Substitutions in a minibinder against RidA

The target was the enamine deaminase RidA from Alphaproteobacteria.

Target sequence: MKRTEETILKIHNPHTIAPPVAFYSQGIEVPAGARTLHIAGVLGVMPEGTMPIGFEAQHLQIWLNVIEILKSADMDVSDLVRLNVFSLDPSDVFMVSEGRQRFLNGHKPVSTYLAIKGLARPEFLVEMDAVAVKVD

Starting binder sequence: MDLSKYDLSDAEEFKEALLIAISKLKNGEFSPEEAKAILMGLARQMSRPGVVYPEEVKEVYKRFKKVFRDYYLPLFQ

Computed backbone of the complex, before any changes:
Amino acid sequence: MKRTEETILKIHNPHTIAPPVAFYSQGIEVPAGARTLHIAGVLGVMPEGTMPIGFEAQHLQIWLNVIEILKSADMDVSDLVRLNVFSLDPSDVFMVSEGRQRFLNGHKPVSTYLAIKGLARPEFLVEMDAVAVKVD
Amino acid sequence: MDLSKYDLSDAEEFKEALLIAISKLKNGEFSPEEAKAILMGLARQMSRPGVVYPEEVKEVYKRFKKVFRDYYLPLFQ
């Protein structure tokens, strides 16, 4: 999708601090009048209700599910302003980064990644929540 | 290490690849980029459709991930 002039958000990466260490923006300013979509923690559950095996499959399905949630609000990935990603092992960071590169098309929401002690069930390996905004 | 020489869908070959990777990680036999490539290749295999490994093999995979975290992940900081 080509971005219109009315969807450009102000990005703040001040030169007075170290630059971003990965593919994210340090701050994103949202203008008055933007509509906001809060996306709850999304798991890699497939449309038929099953959880795929392994980190990569769950992570890819999370992106597909987030994209469907965005679409239901007449938004797309370029409207994402914040991502939070939670997984169980810090070495997952390489696949987390690969997912951002694959799905965001150069768009850089603000982002937090954490390796945490556990998710709600032992078969859940990764969860992501997000915020999107759009000026229409 | 060449993962293409293993049939990773076979549980015993996947276990063998994991054990070799653990040994090489502990002995410093990978560059950081080689270690990352091995990690990603073996991790992708855990998500292959129709492949389910015995619990013993899953435990070796968890050990491989821990060894990677302890020996190599800090080199990416």

All structures and binding effects here were computed, and only experiments could confirm them.

The first mutant, K36→E + R44→K + F68→D, underperformed the starting binder by far in silico. No reliable pose emerged. Binder K36 and F68 had lain against target F94, while R44 had formed salt bridges with target E56 and E98. Placing carboxylates beside an aromatic ring was probably costly, and lysine may not bridge both glutamates.

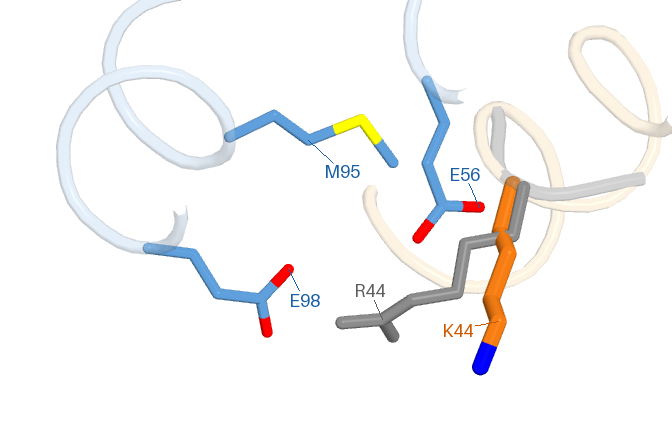
R44→K overlaid on the earlier pose near target E56, M95 and E98, with the old side chain gray, the new one orange and target residues blue. Only one of the repeated predictions is pictured each time, with dashes for its possible hydrogen bonds; the text goes by what most predictions agree on, which may be fewer bonds.

L42→F + A43→I was expected to enhance affinity and became the best design so far. In helix 2, A43 had reached only target M95; isoleucine also reached F55, and binder M40 gained contact with M95. Fuller hydrophobic packing was a plausible cause, although F42, which had no stable target contact, could have contributed indirectly.

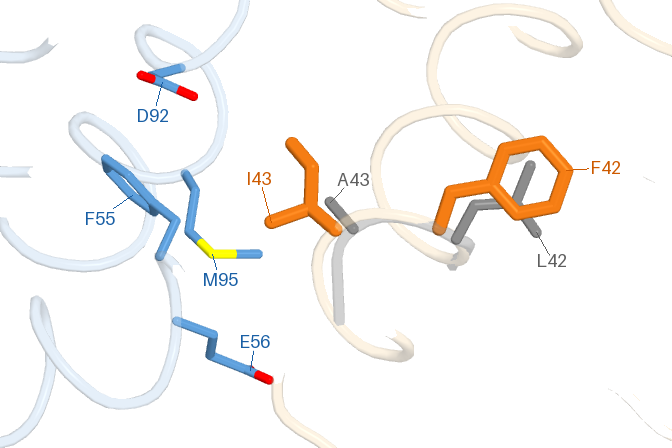
A43→I and L42→F with target F55, E56, D92 and M95.

K36→E + L39→V was expected to hurt binding severely, and its placement was uncertain. Both original side chains had touched target F94, with L39 also meeting S91. Valine may have been too short to cover the ring, and glutamate offered less hydrocarbon than lysine.

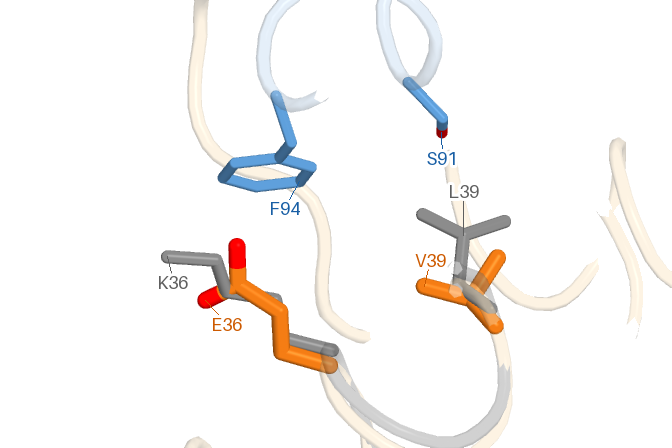
K36→E and L39→V overlaid on the earlier pose by target S91 and F94.

K36→R + F76→Y fell far behind in silico, with no dependable pose. The replaced residues had contacted target F94 from helices 2 and 3. Both substitutions were conservative, so the contacts offered no clear explanation, though a bulkier charged tip or an added hydroxyl might have fitted poorly.

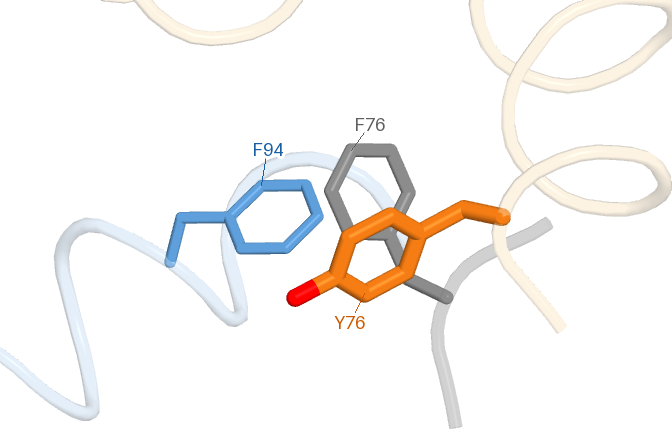
F76→Y overlaid on the earlier pose beside target F94.

For K65→D + F68→I, a large reduction in affinity was predicted, and the complex could not be modelled with confidence. Binder K65 had sat against target D89, where an aspartate would likely be repelled. Isoleucine also lacked the flat ring that F68 had presented to target S91 and F94.

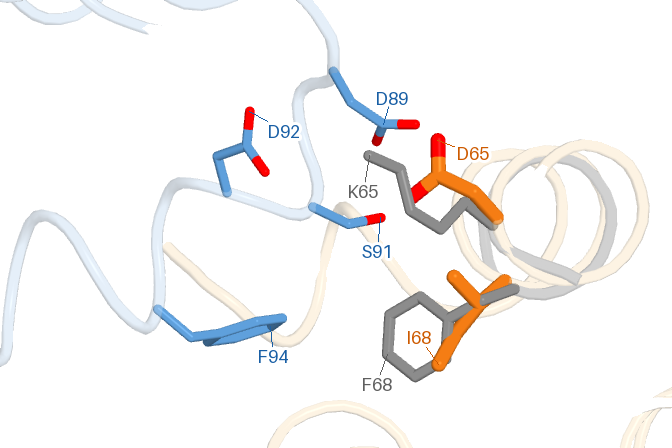
K65→D and F68→I overlaid on the earlier pose near target D89, S91, D92 and F94.

K36→R + L39→H underperformed badly in silico and left the binding mode unclear. Two binder contacts with target F94 had changed together. The more polar histidine may have been a poor substitute for leucine's greasy surface, but its effect could not be separated from the arginine's.

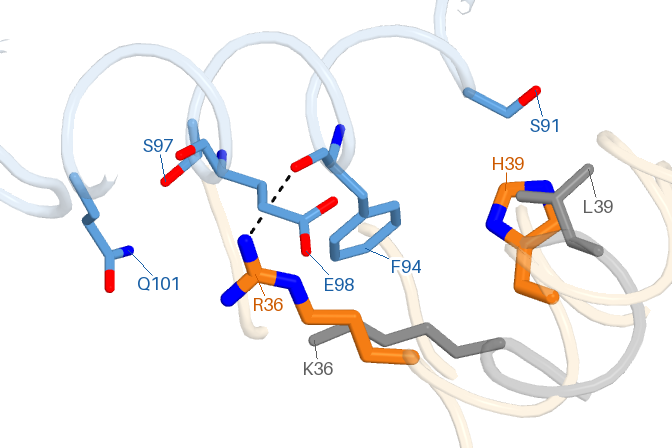
L39→H and K36→R with target S91, F94 and E98.

A37→N + K65→R + D70→E outperformed the best design so far by a wide margin in silico, and all three substitutions were kept. Where K65 had rested against target D89, arginine formed salt bridges with D89 and D92 and a hydrogen bond to S91. Binder R69 also drew against D89. Arginine's broad guanidinium group can engage several oxygens at once, making it the likeliest contributor, since positions 37 and 70 had no persistent target contacts.

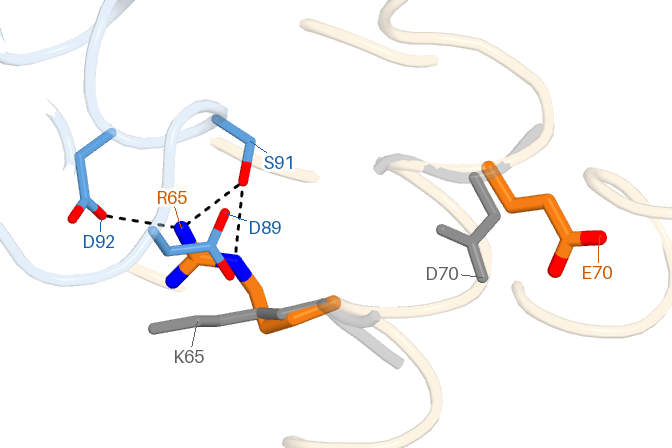
K65→R and D70→E with target D89, S91 and D92.

G41→A + K58→V was expected to help and was carried forward. Neither position held a lasting target contact before or after, so the interface did not explain the gain. Alanine favors helices more than glycine does and may have steadied helix 2.

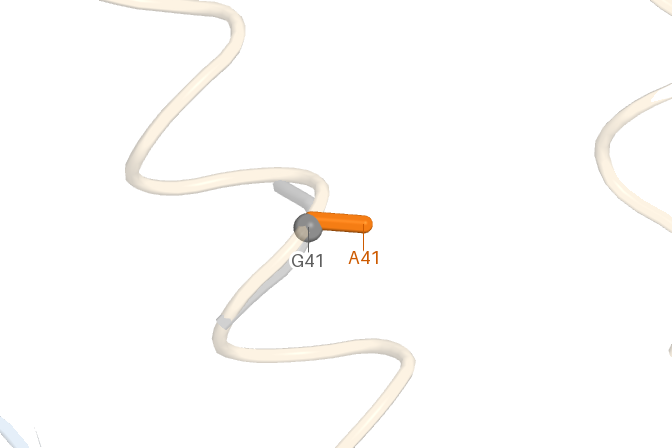
G41→A, with no target residue near enough to be drawn.

S47→E + R65→N was expected to reduce affinity sharply, and no convincing pose was found. Binder S47 had hydrogen bonded to the backbone of target I53, G54, E56 and A57, a niche probably too tight for glutamate. The short, neutral asparagine could not reproduce R65's salt bridges.

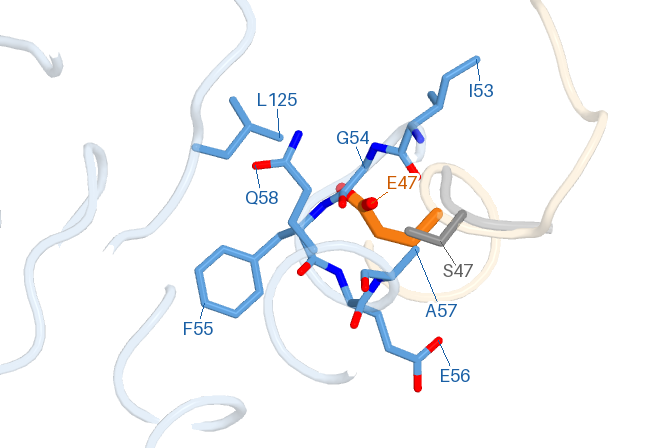
S47→E overlaid on the earlier pose near target I53, G54, E56 and A57.

M46→I + R69→I + F76→M did much worse in silico, without a trustworthy pose. Binder M46 had only grazed target I53 and G54, whereas R69 had paired with D89 and touched P90, and F76 had met F94. Losing the charge pair, the aromatic contact or both may have mattered.

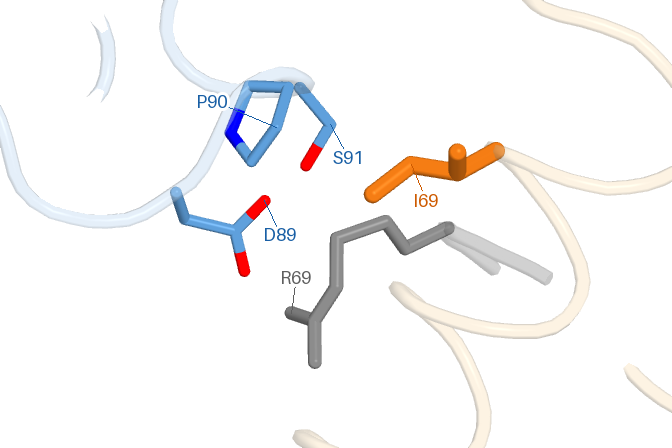
R69→I with target D89, P90 and S91.

M40→A + R65→K was expected to hurt greatly, and its orientation remained in doubt. Binder M40 had stretched across target F94, M95 and E98, so alanine probably left a gap. Lysine kept the charge at 65 but had less capacity for hydrogen bonding.

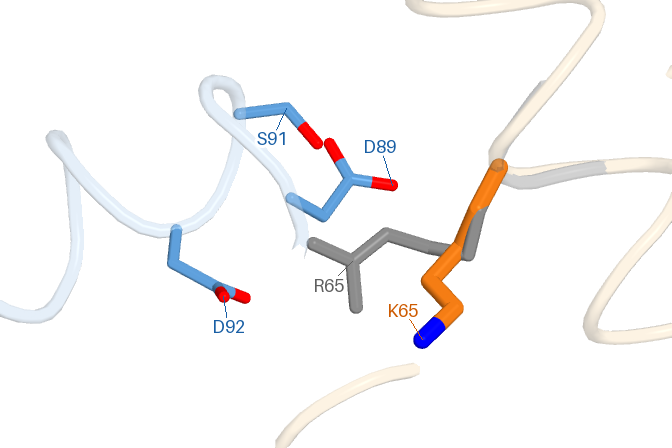
R65→K overlaid on the earlier pose by target D89, S91 and D92.

M40→Q + R65→K also underperformed heavily in silico. This binder settled in a different pose: Q40 touched target M46 and P47 and hydrogen bonded to Q61, while K65 met target L60 and paired with E56. These new contacts apparently did not compensate for leaving the original arrangement.

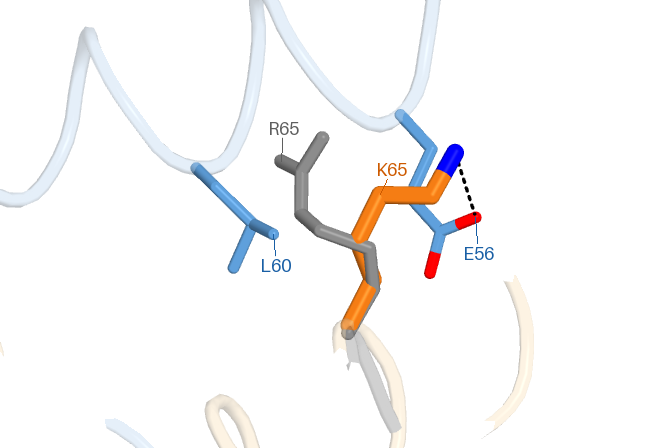
R65→K near target E56 and L60, with the old binder overlaid on the new pose.

With F42→L + S47→N + K62→E, predicted affinity dropped steeply. N47 touched target G54 but lost serine's backbone hydrogen bonds, and binder I43 lost target F55. Positions 42 and 62 made no regular target contact. The larger amide may have pushed this end of helix 2 away, although the return to L42 could also have altered its packing.

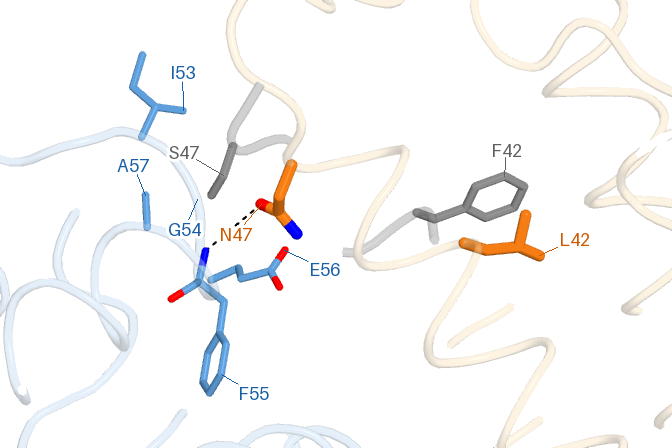
S47→N and F42→L with target I53, G54, F55, E56 and A57.

M40→D + F68→D + F76→M lagged far behind in silico and could not be placed reliably. All three original residues had helped enclose target F94. Aspartates there would be costly to strip of water, and D40 might also have been repelled by target E98.

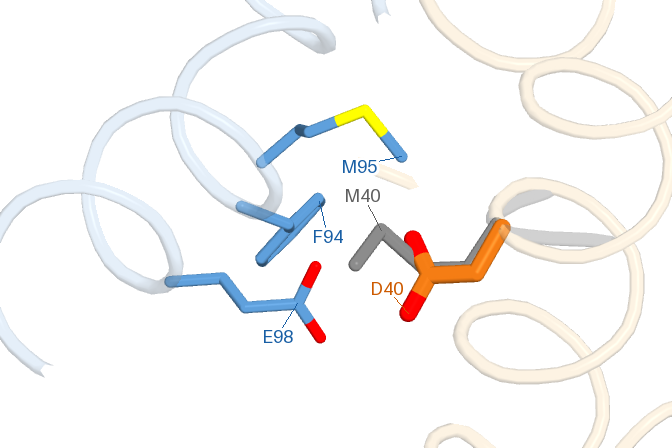
M40→D overlaid on the earlier pose by target F94, M95 and E98.

R44→M + F76→Q was expected to reduce affinity substantially. M44 retained arginine's contacts with target E56 and M95 but not its salt bridges to E56 and E98, and Q76 no longer held F94. Either loss could have been responsible.

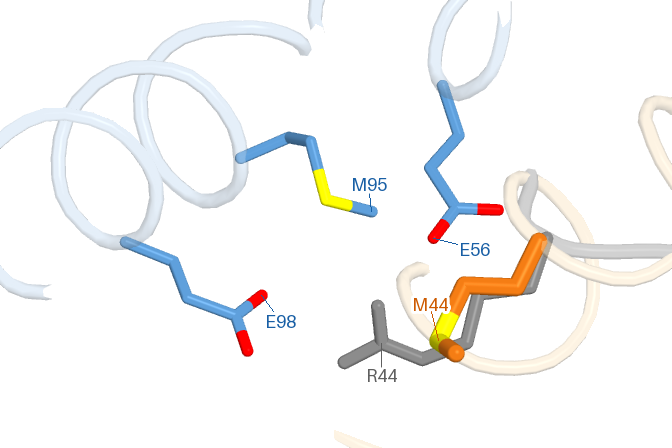
R44→M with target E56, M95 and E98.

K36→Y + L39→T + R65→L underperformed markedly in silico, yielding no credible pose. Leucine could not replace R65's polar bonds to target D89, S91 and D92. Beside target F94, tyrosine may have been too bulky a replacement for K36, and threonine too small and polar for L39.

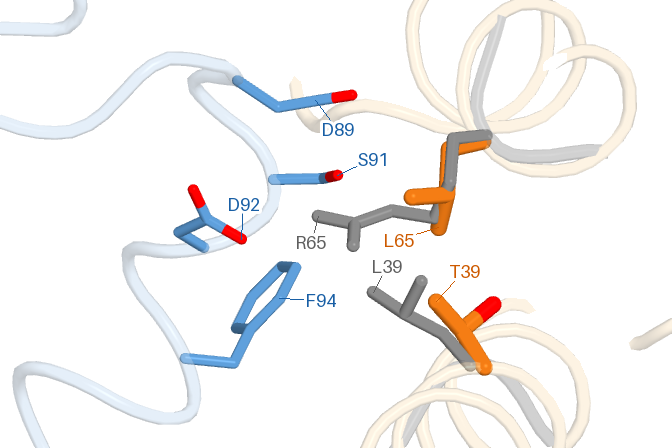
R65→L and L39→T overlaid on the earlier pose near target D89, S91, D92 and F94.

A large loss of affinity was expected for P32→D + R65→K. K65 still touched target D89 and paired with D92, but the D89 salt bridge and S91 hydrogen bond disappeared, and binder R69 lay less closely against D89. Position 32 had no consistent target contact, so this was the clearest support for arginine at 65, though an effect of P32→D on the fold remained possible.

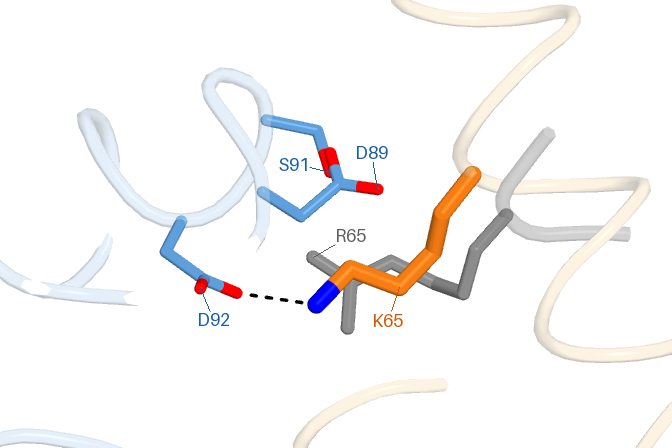
R65→K with target D89, S91 and D92.

M40→I + I43→S + R65→K was expected to hurt considerably. K65 kept both salt bridges this time, though not the bond to target S91. I40 reached only target F94, S43 scarcely brushed F55 and M95, and binder R44 lost M95. Thinner hydrophobic coverage of M95 probably contributed.

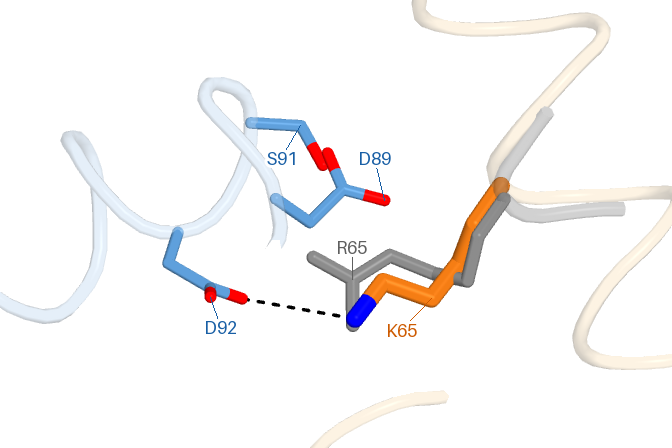
R65→K in the triple mutant, with target D89, S91 and D92.

A11→P + M40→F strongly underperformed in silico. F40 kept target F94 and M95 but lost E98, and binder R44 lost contact with M95. A rigid ring may have fitted less well than flexible methionine, but proline at 11, away from the interface, could equally have disrupted helix 1.

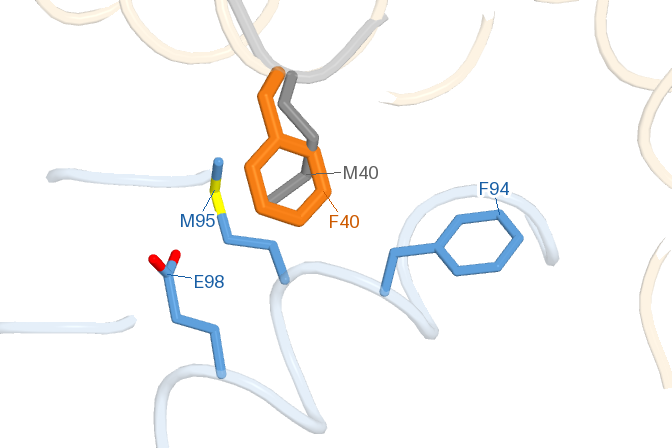
M40→F with target F94, M95 and E98.

The best design overall carried A37→N + G41→A + L42→F + A43→I + K58→V + K65→R + D70→E. It far outperformed the starting binder in silico, with a confidently modelled interface.

Final binder sequence: MDLSKYDLSDAEEFKEALLIAISKLKNGEFSPEEAKNILMAFIRQMSRPGVVYPEEVVEVYKRFRKVFREYYLPLFQ

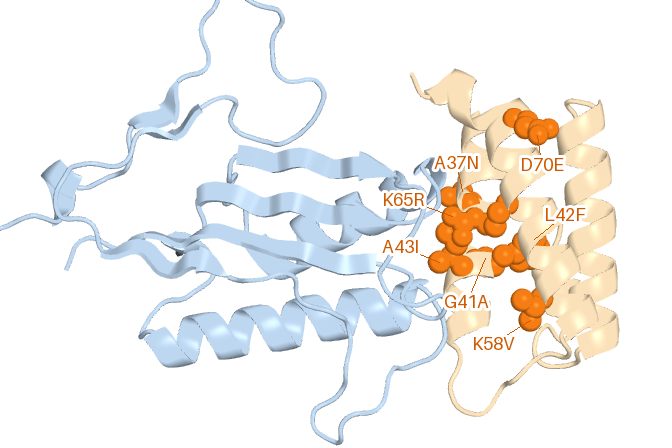
The final complex, with the target pale blue, the binder pale orange and side chains that differ from the start as orange spheres.

The predictions favored a largely nonpolar cradle for target F94, built from binder L39, M40, F68, L73, F76 and the long side chain of K36. Next to it, they favored flexible methionine at 40 and a branched hydrophobe at 43, covering target M95 and F55. The flanking acidic patches were best matched by arginines: R44 for target E56 and E98, R65 for D89 and D92, and R69 for D89. A small hydroxyl at 47 suited the target backbone around G54 to A57.

The predictions disfavored mutants that put acidic, polar or shorter side chains around target F94, enlarged S47, or replaced the interface arginines, even with lysine. Because every mutant combined substitutions, these preferences were inferred, with no single substitution tested alone.